# Substitutions in a nanobody against an L7Ae-family protein

A glutamate projects from a helix of the target, placing a negative charge beside a patch of isoleucine, leucine and proline side chains. The target is ribosomal protein L7Ae/L30e/S12e/Gadd45 from Thermoanaerobacteraceae, and the binder is a 118-residue nanobody (VHH). All structures and binding outcomes here are computed predictions, not measurements.

Target sequence: MNKFYSMLGLCRKAGKLLAGSLGVEKGVVSLKVCLVIISTDASDNTKKKFINLCNSKSIPYLIVGNKEDIGKSIGKGDTAVIGITDVNLSNKLIIEAEEVLTNGGE

Starting nanobody: EVQLVESGGGLVQPGGSLTLSCAASGFIDDSYRLAWYRQAPGKKRELVAAILGRDFTAYMDSVKGRFTISRDNAKNSVYLQMNSLRAEDTAVYYCARRNLTLGKIDSWGQGTLVTVSS

Numbering is sequential along each chain and follows no antibody scheme. Each trial alters the incumbent, meaning the best nanobody so far, and is compared with it.

## Trial 1

Q: How does T57Q/A58E, in CDR2, compare with the starting design?

A: It scores far below the start, which stays. Binder Thr57 only grazes target Asn91, whereas Ala58 nestles against the target's Asn91, Ile94 and Ile95. The variant has no reliable pose. A charge near those isoleucines is the likelier problem, but neither substitution is isolated.

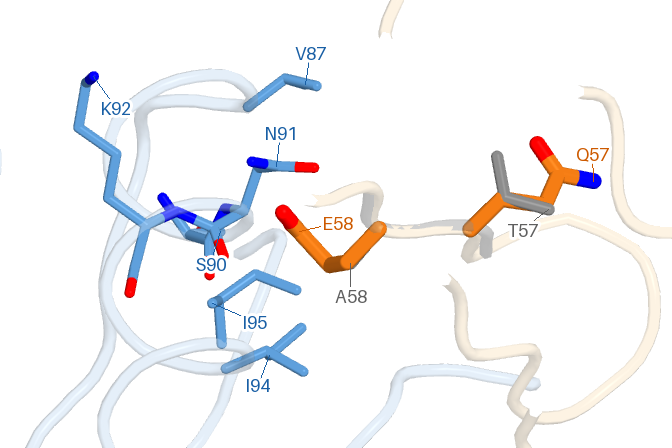
T57Q/A58E overlaid on the earlier pose near target Asn91, Ile94 and Ile95, with old side chains gray, new ones orange and target residues blue. Each close-up shows one of several predicted models, with close polar atoms joined by dashes; only those that persist from model to model count as bonds in the text.

## Trial 2

Q: What does F56V do in CDR2?

A: It is predicted to bind worse. Binder Phe56 lies against target Pro60, Val87 and Ile94. Valine probably covers less of this nonpolar patch, although its placement is uncertain.

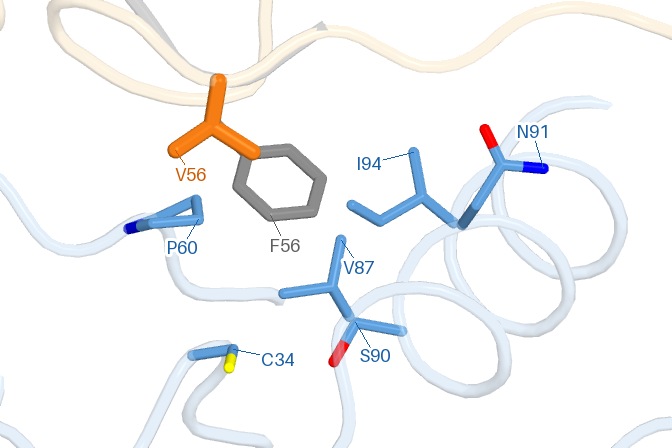
F56V overlaid on the earlier pose near target Pro60, Val87 and Ile94.

## Trial 3

Q: How does the CDR2 pair A58G/Y59P fare?

A: The calculation strongly disfavors it and finds no dependable pose. Glycine removes the methyl group facing the target helix, and proline may disturb the hydrogen bond between binder Tyr59's backbone and target Asn91. Either could be responsible.

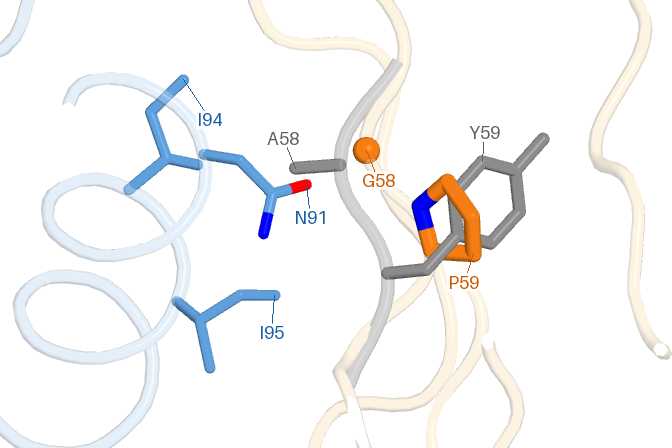
A58G/Y59P overlaid on the earlier pose near target Asn91, Ile94 and Ile95.

## Trial 4

Q: Where does F56L rank?

A: Far below the incumbent. The phenylalanine's contacts with target Pro60, Val87 and Ile94 give way to an uncertain pose. Leucine is also nonpolar, so the flat ring's shape may matter as well as its greasiness.

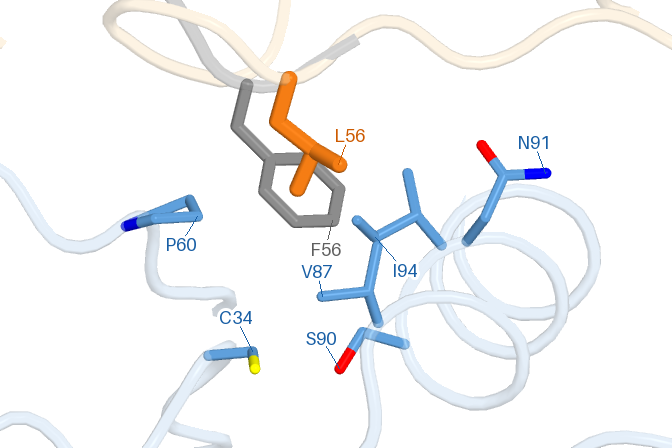
F56L beside target Pro60, Val87 and Ile94.

## Trial 5

Q: What follows from S31N in CDR1?

A: It scores above the start and becomes the incumbent. Binder Ser31 has no lasting contact, while the longer asparagine just reaches target Tyr61. So faint a contact explains the gain only partly.

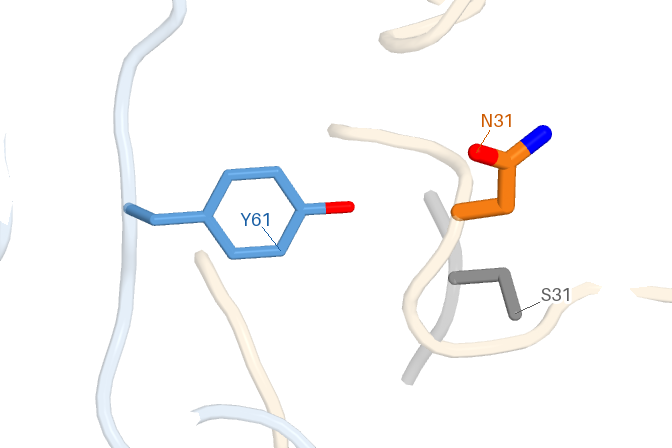
S31N beside target Tyr61.

## Trial 6

Q: How does N31D compare?

A: It is disfavored. The light touch on target Tyr61 disappears, as does binder Ala58's contact with target Ile95. Aspartate matches asparagine in size, which points to its charge or its lack of a side-chain hydrogen bond donor.

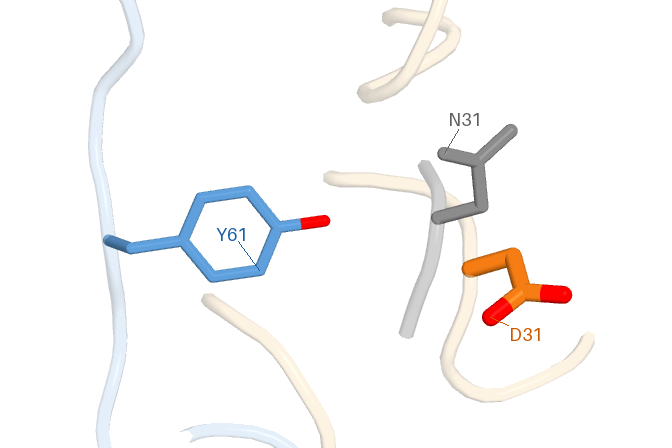
N31D beside target Tyr61.

## Trial 7

Q: What about N31F?

A: Predicted binding is much worse, so binder Asn31 stays. No convincing complex emerges. A bulky nonpolar ring may fit poorly where the small amide skims target Tyr61.

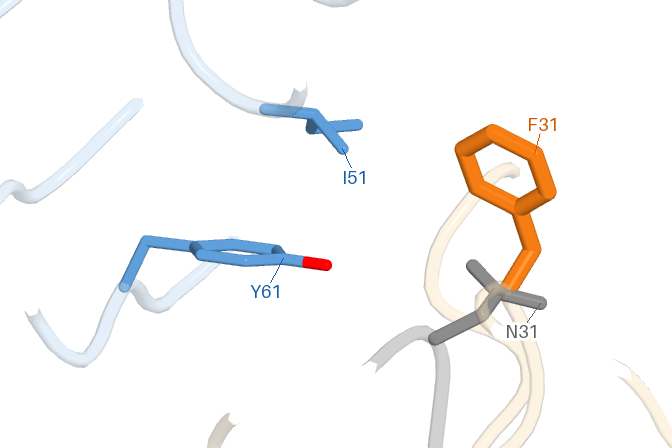
N31F beside target Ile51 and Tyr61.

## Trial 8

Q: How does L52F/G103S, spanning CDR2 and CDR3, perform?

A: The calculation favors it, and both substitutions carry forward. Binder Phe52 keeps leucine's contacts with target Pro60 and Ile94 and adds Leu62. Where glycine had no stable contact, binder Ser103 rests on target Ile63 and hydrogen bonds to its backbone.

Elsewhere, binder Asn31 gains hydrogen bonds to target Asn55 and Tyr61, and binder Thr101 meets target Ile51, while binder Ala58 leaves target Ile95. Neither substitution can be credited alone.

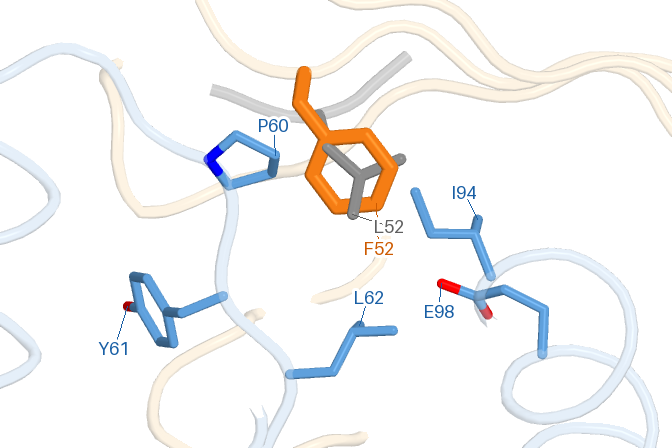
L52F beside target Pro60, Leu62 and Ile94.

## Trial 9

Q: What is the effect of D30N in CDR1?

A: It scores about level, and the incumbent stays. Binder Asp30 leans on target Asn55, whereas asparagine only brushes target Asn55 and Tyr61. The charge here seems to matter little.

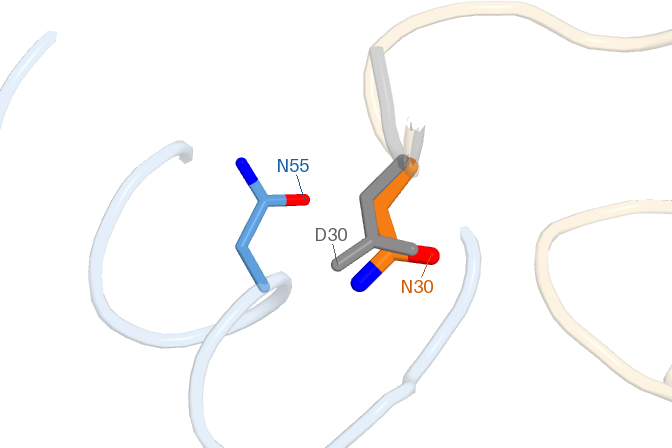
D30N beside target Asn55.

## Trial 10

Q: How does A58Y fare in CDR2?

A: It scores far below the incumbent. Binder Ala58 sits against target Asn91 and Ile94, and with tyrosine the nanobody cannot be placed reliably. The helix probably leaves no room for a ring.

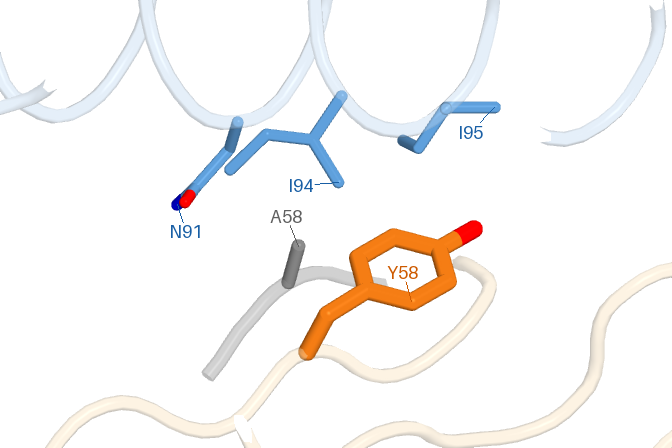
A58Y beside target Asn91, Ile94 and Ile95.

## Trial 11

Q: What does R98Y do in CDR3?

A: It is strongly disfavored. Binder Arg98 forms a salt bridge with target Glu98, the helix glutamate, lies against target Leu101 and hydrogen bonds to target Thr102. Tyrosine cannot supply the charge, a plausible reason why no clear pose results.

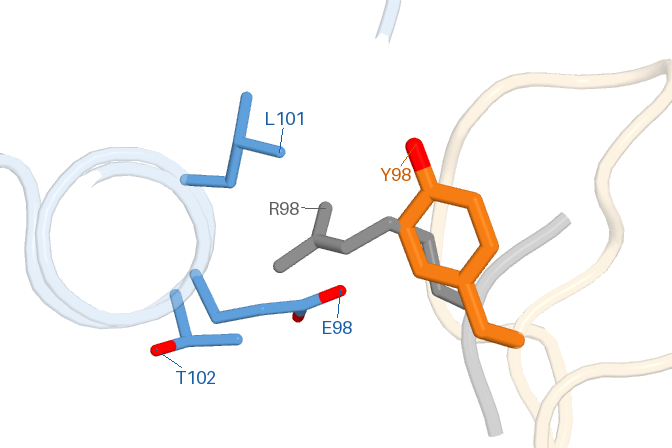
R98Y beside target Glu98, Leu101 and Thr102.

## Trial 12

Q: And R33M, in CDR1?

A: It is predicted to bind far better and becomes the incumbent. Binder Arg33 also forms a salt bridge with target Glu98, which methionine hardly reaches, so the contacts do not explain the gain. Perhaps binder Arg98 already satisfies the glutamate, and another arginine costs more in repulsion and lost hydration than it returns.

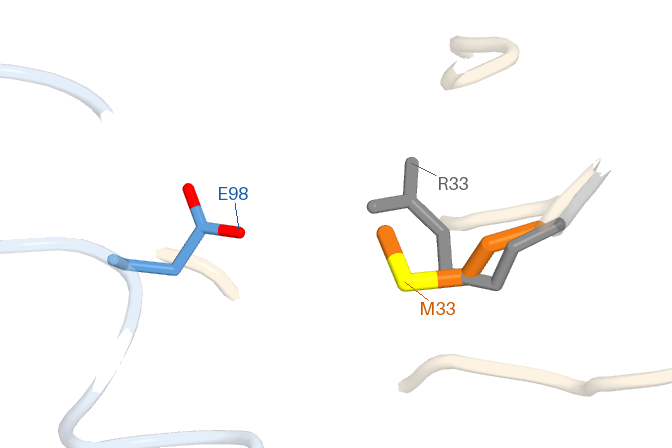
R33M beside target Glu98.

## Trial 13

Q: Where does N31G/A58W, in CDR1 and CDR2, rank?

A: Far below the incumbent, with no trustworthy pose. Glycine lacks the amide that bonds to target Asn55 and Tyr61, and tryptophan probably crowds target Asn91 and Ile94. Their effects cannot be separated.

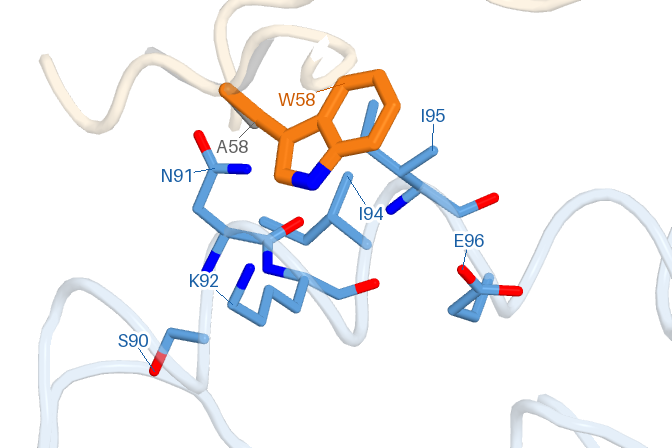
A58W overlaid on the earlier pose near target Asn91, Ile94 and Ile95.

## Trial 14

Q: What happens with S103F in CDR3?

A: The calculation heavily disfavors it, and the pose becomes uncertain. Phenylalanine has no hydroxyl to offer the backbone of target Ile63 and may be too large to lie beside that strand.

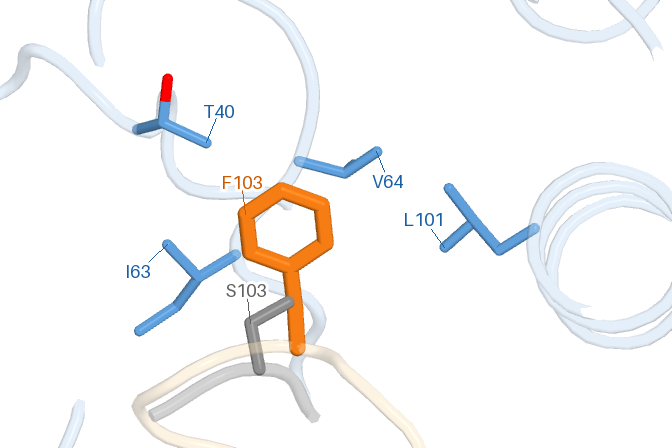
S103F beside target Ile63, Val64 and Leu101.

## Trial 15

Q: How does Y59D, in CDR2, compare?

A: It roughly ties and is not carried forward. Both residues hydrogen bond to target Asn91 through their backbone, which likely explains the tolerance. A new bond from binder Lys64 to the same asparagine brings no evident advantage.

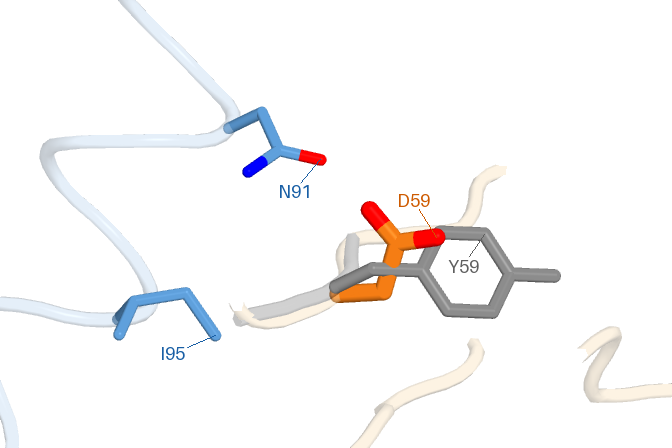
Y59D beside target Asn91 and Ile95.

## Trial 16

Q: What does N31S/F56V do?

A: It is predicted to bind worse. Serine loses the hydrogen bonds to target Asn55 and Tyr61, while valine keeps target Pro60 but loses Ile94. Both losses agree with earlier single substitutions, though their shares here are unknown.

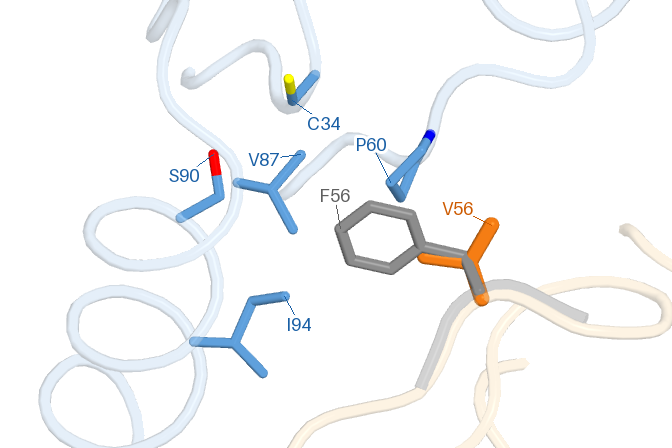
F56V beside target Pro60, Val87 and Ile94.

## Trial 17

Q: How does D30S fare in CDR1?

A: The prediction is essentially unchanged, so binder Asp30 stays. In this incumbent the aspartate only grazes target Asn55. Serine hydrogen bonds to that residue, but may merely be replacing a bond to water.

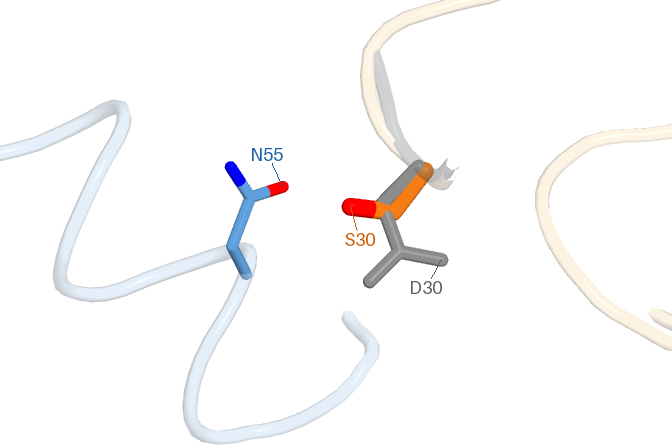
D30S beside target Asn55.

## Trial 18

Q: What is the effect of F56E in CDR2?

A: It scores far below the incumbent and yields no credible pose. The ring covering target Pro60 and Ile94 becomes a carboxylate, which is probably costly to bury against nonpolar side chains.

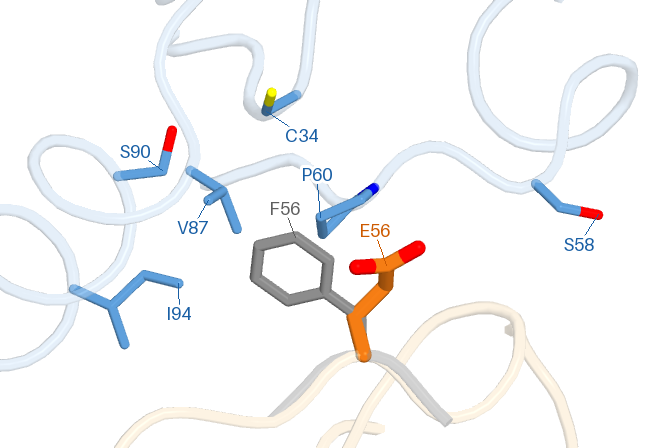
F56E overlaid on the earlier pose near target Pro60, Val87 and Ile94.

## What this target wants from a binder

The best design is the trial 12 variant, carrying S31N/R33M/L52F/G103S. It is predicted to bind far better than the start, and its interface is modelled with confidence.

Final nanobody: EVQLVESGGGLVQPGGSLTLSCAASGFIDDNYMLAWYRQAPGKKRELVAAIFGRDFTAYMDSVKGRFTISRDNAKNSVYLQMNSLRAEDTAVYYCARRNLTLSKIDSWGQGTLVTVSS

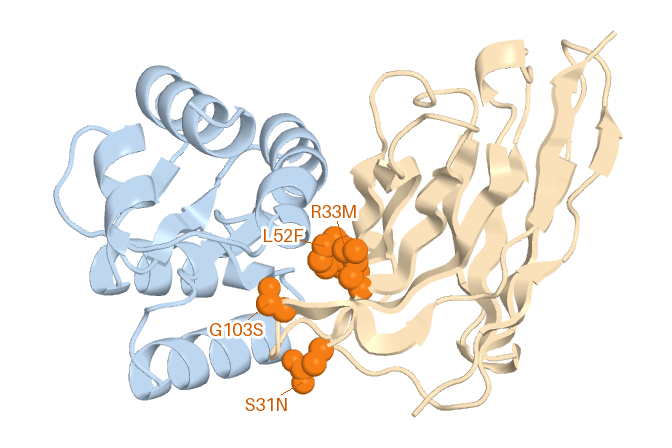
The whole final complex, with the target pale blue, the binder pale orange and the side chains of S31N/R33M/L52F/G103S as orange spheres.

The predictions favor aromatic cover for target Pro60 and Ile94. Binder Phe56 outranks valine, leucine and glutamate, and Phe52 extends the cover to target Leu62. Binder Phe52 is favored jointly with Ser103, a small polar residue that bonds to the backbone of target Ile63.

Near target Glu98, the calculation prefers arginine at binder position 98 and methionine over arginine at 33, so an extra salt bridge need not help. At binder position 31 it prefers asparagine, whose neutral amide can bond to target Asn55 and Tyr61. Alanine suits binder position 58, close against the helix.

Other modelled contacts go untested: binder Tyr37 with target Glu98, binder Leu47 with target Ile95 and Glu98, binder Asp61 with target Lys92, binder Leu100 with target Tyr61, and binder Thr101 with target Ile51.

On the binder, the predictions tolerate asparagine or serine at 30 and aspartate at 59, though proline at 59 remains suspect. They argue against bulky rings at 31, 58 and 103, against giving up the ring at 56, and against trading the arginine at 98 for tyrosine.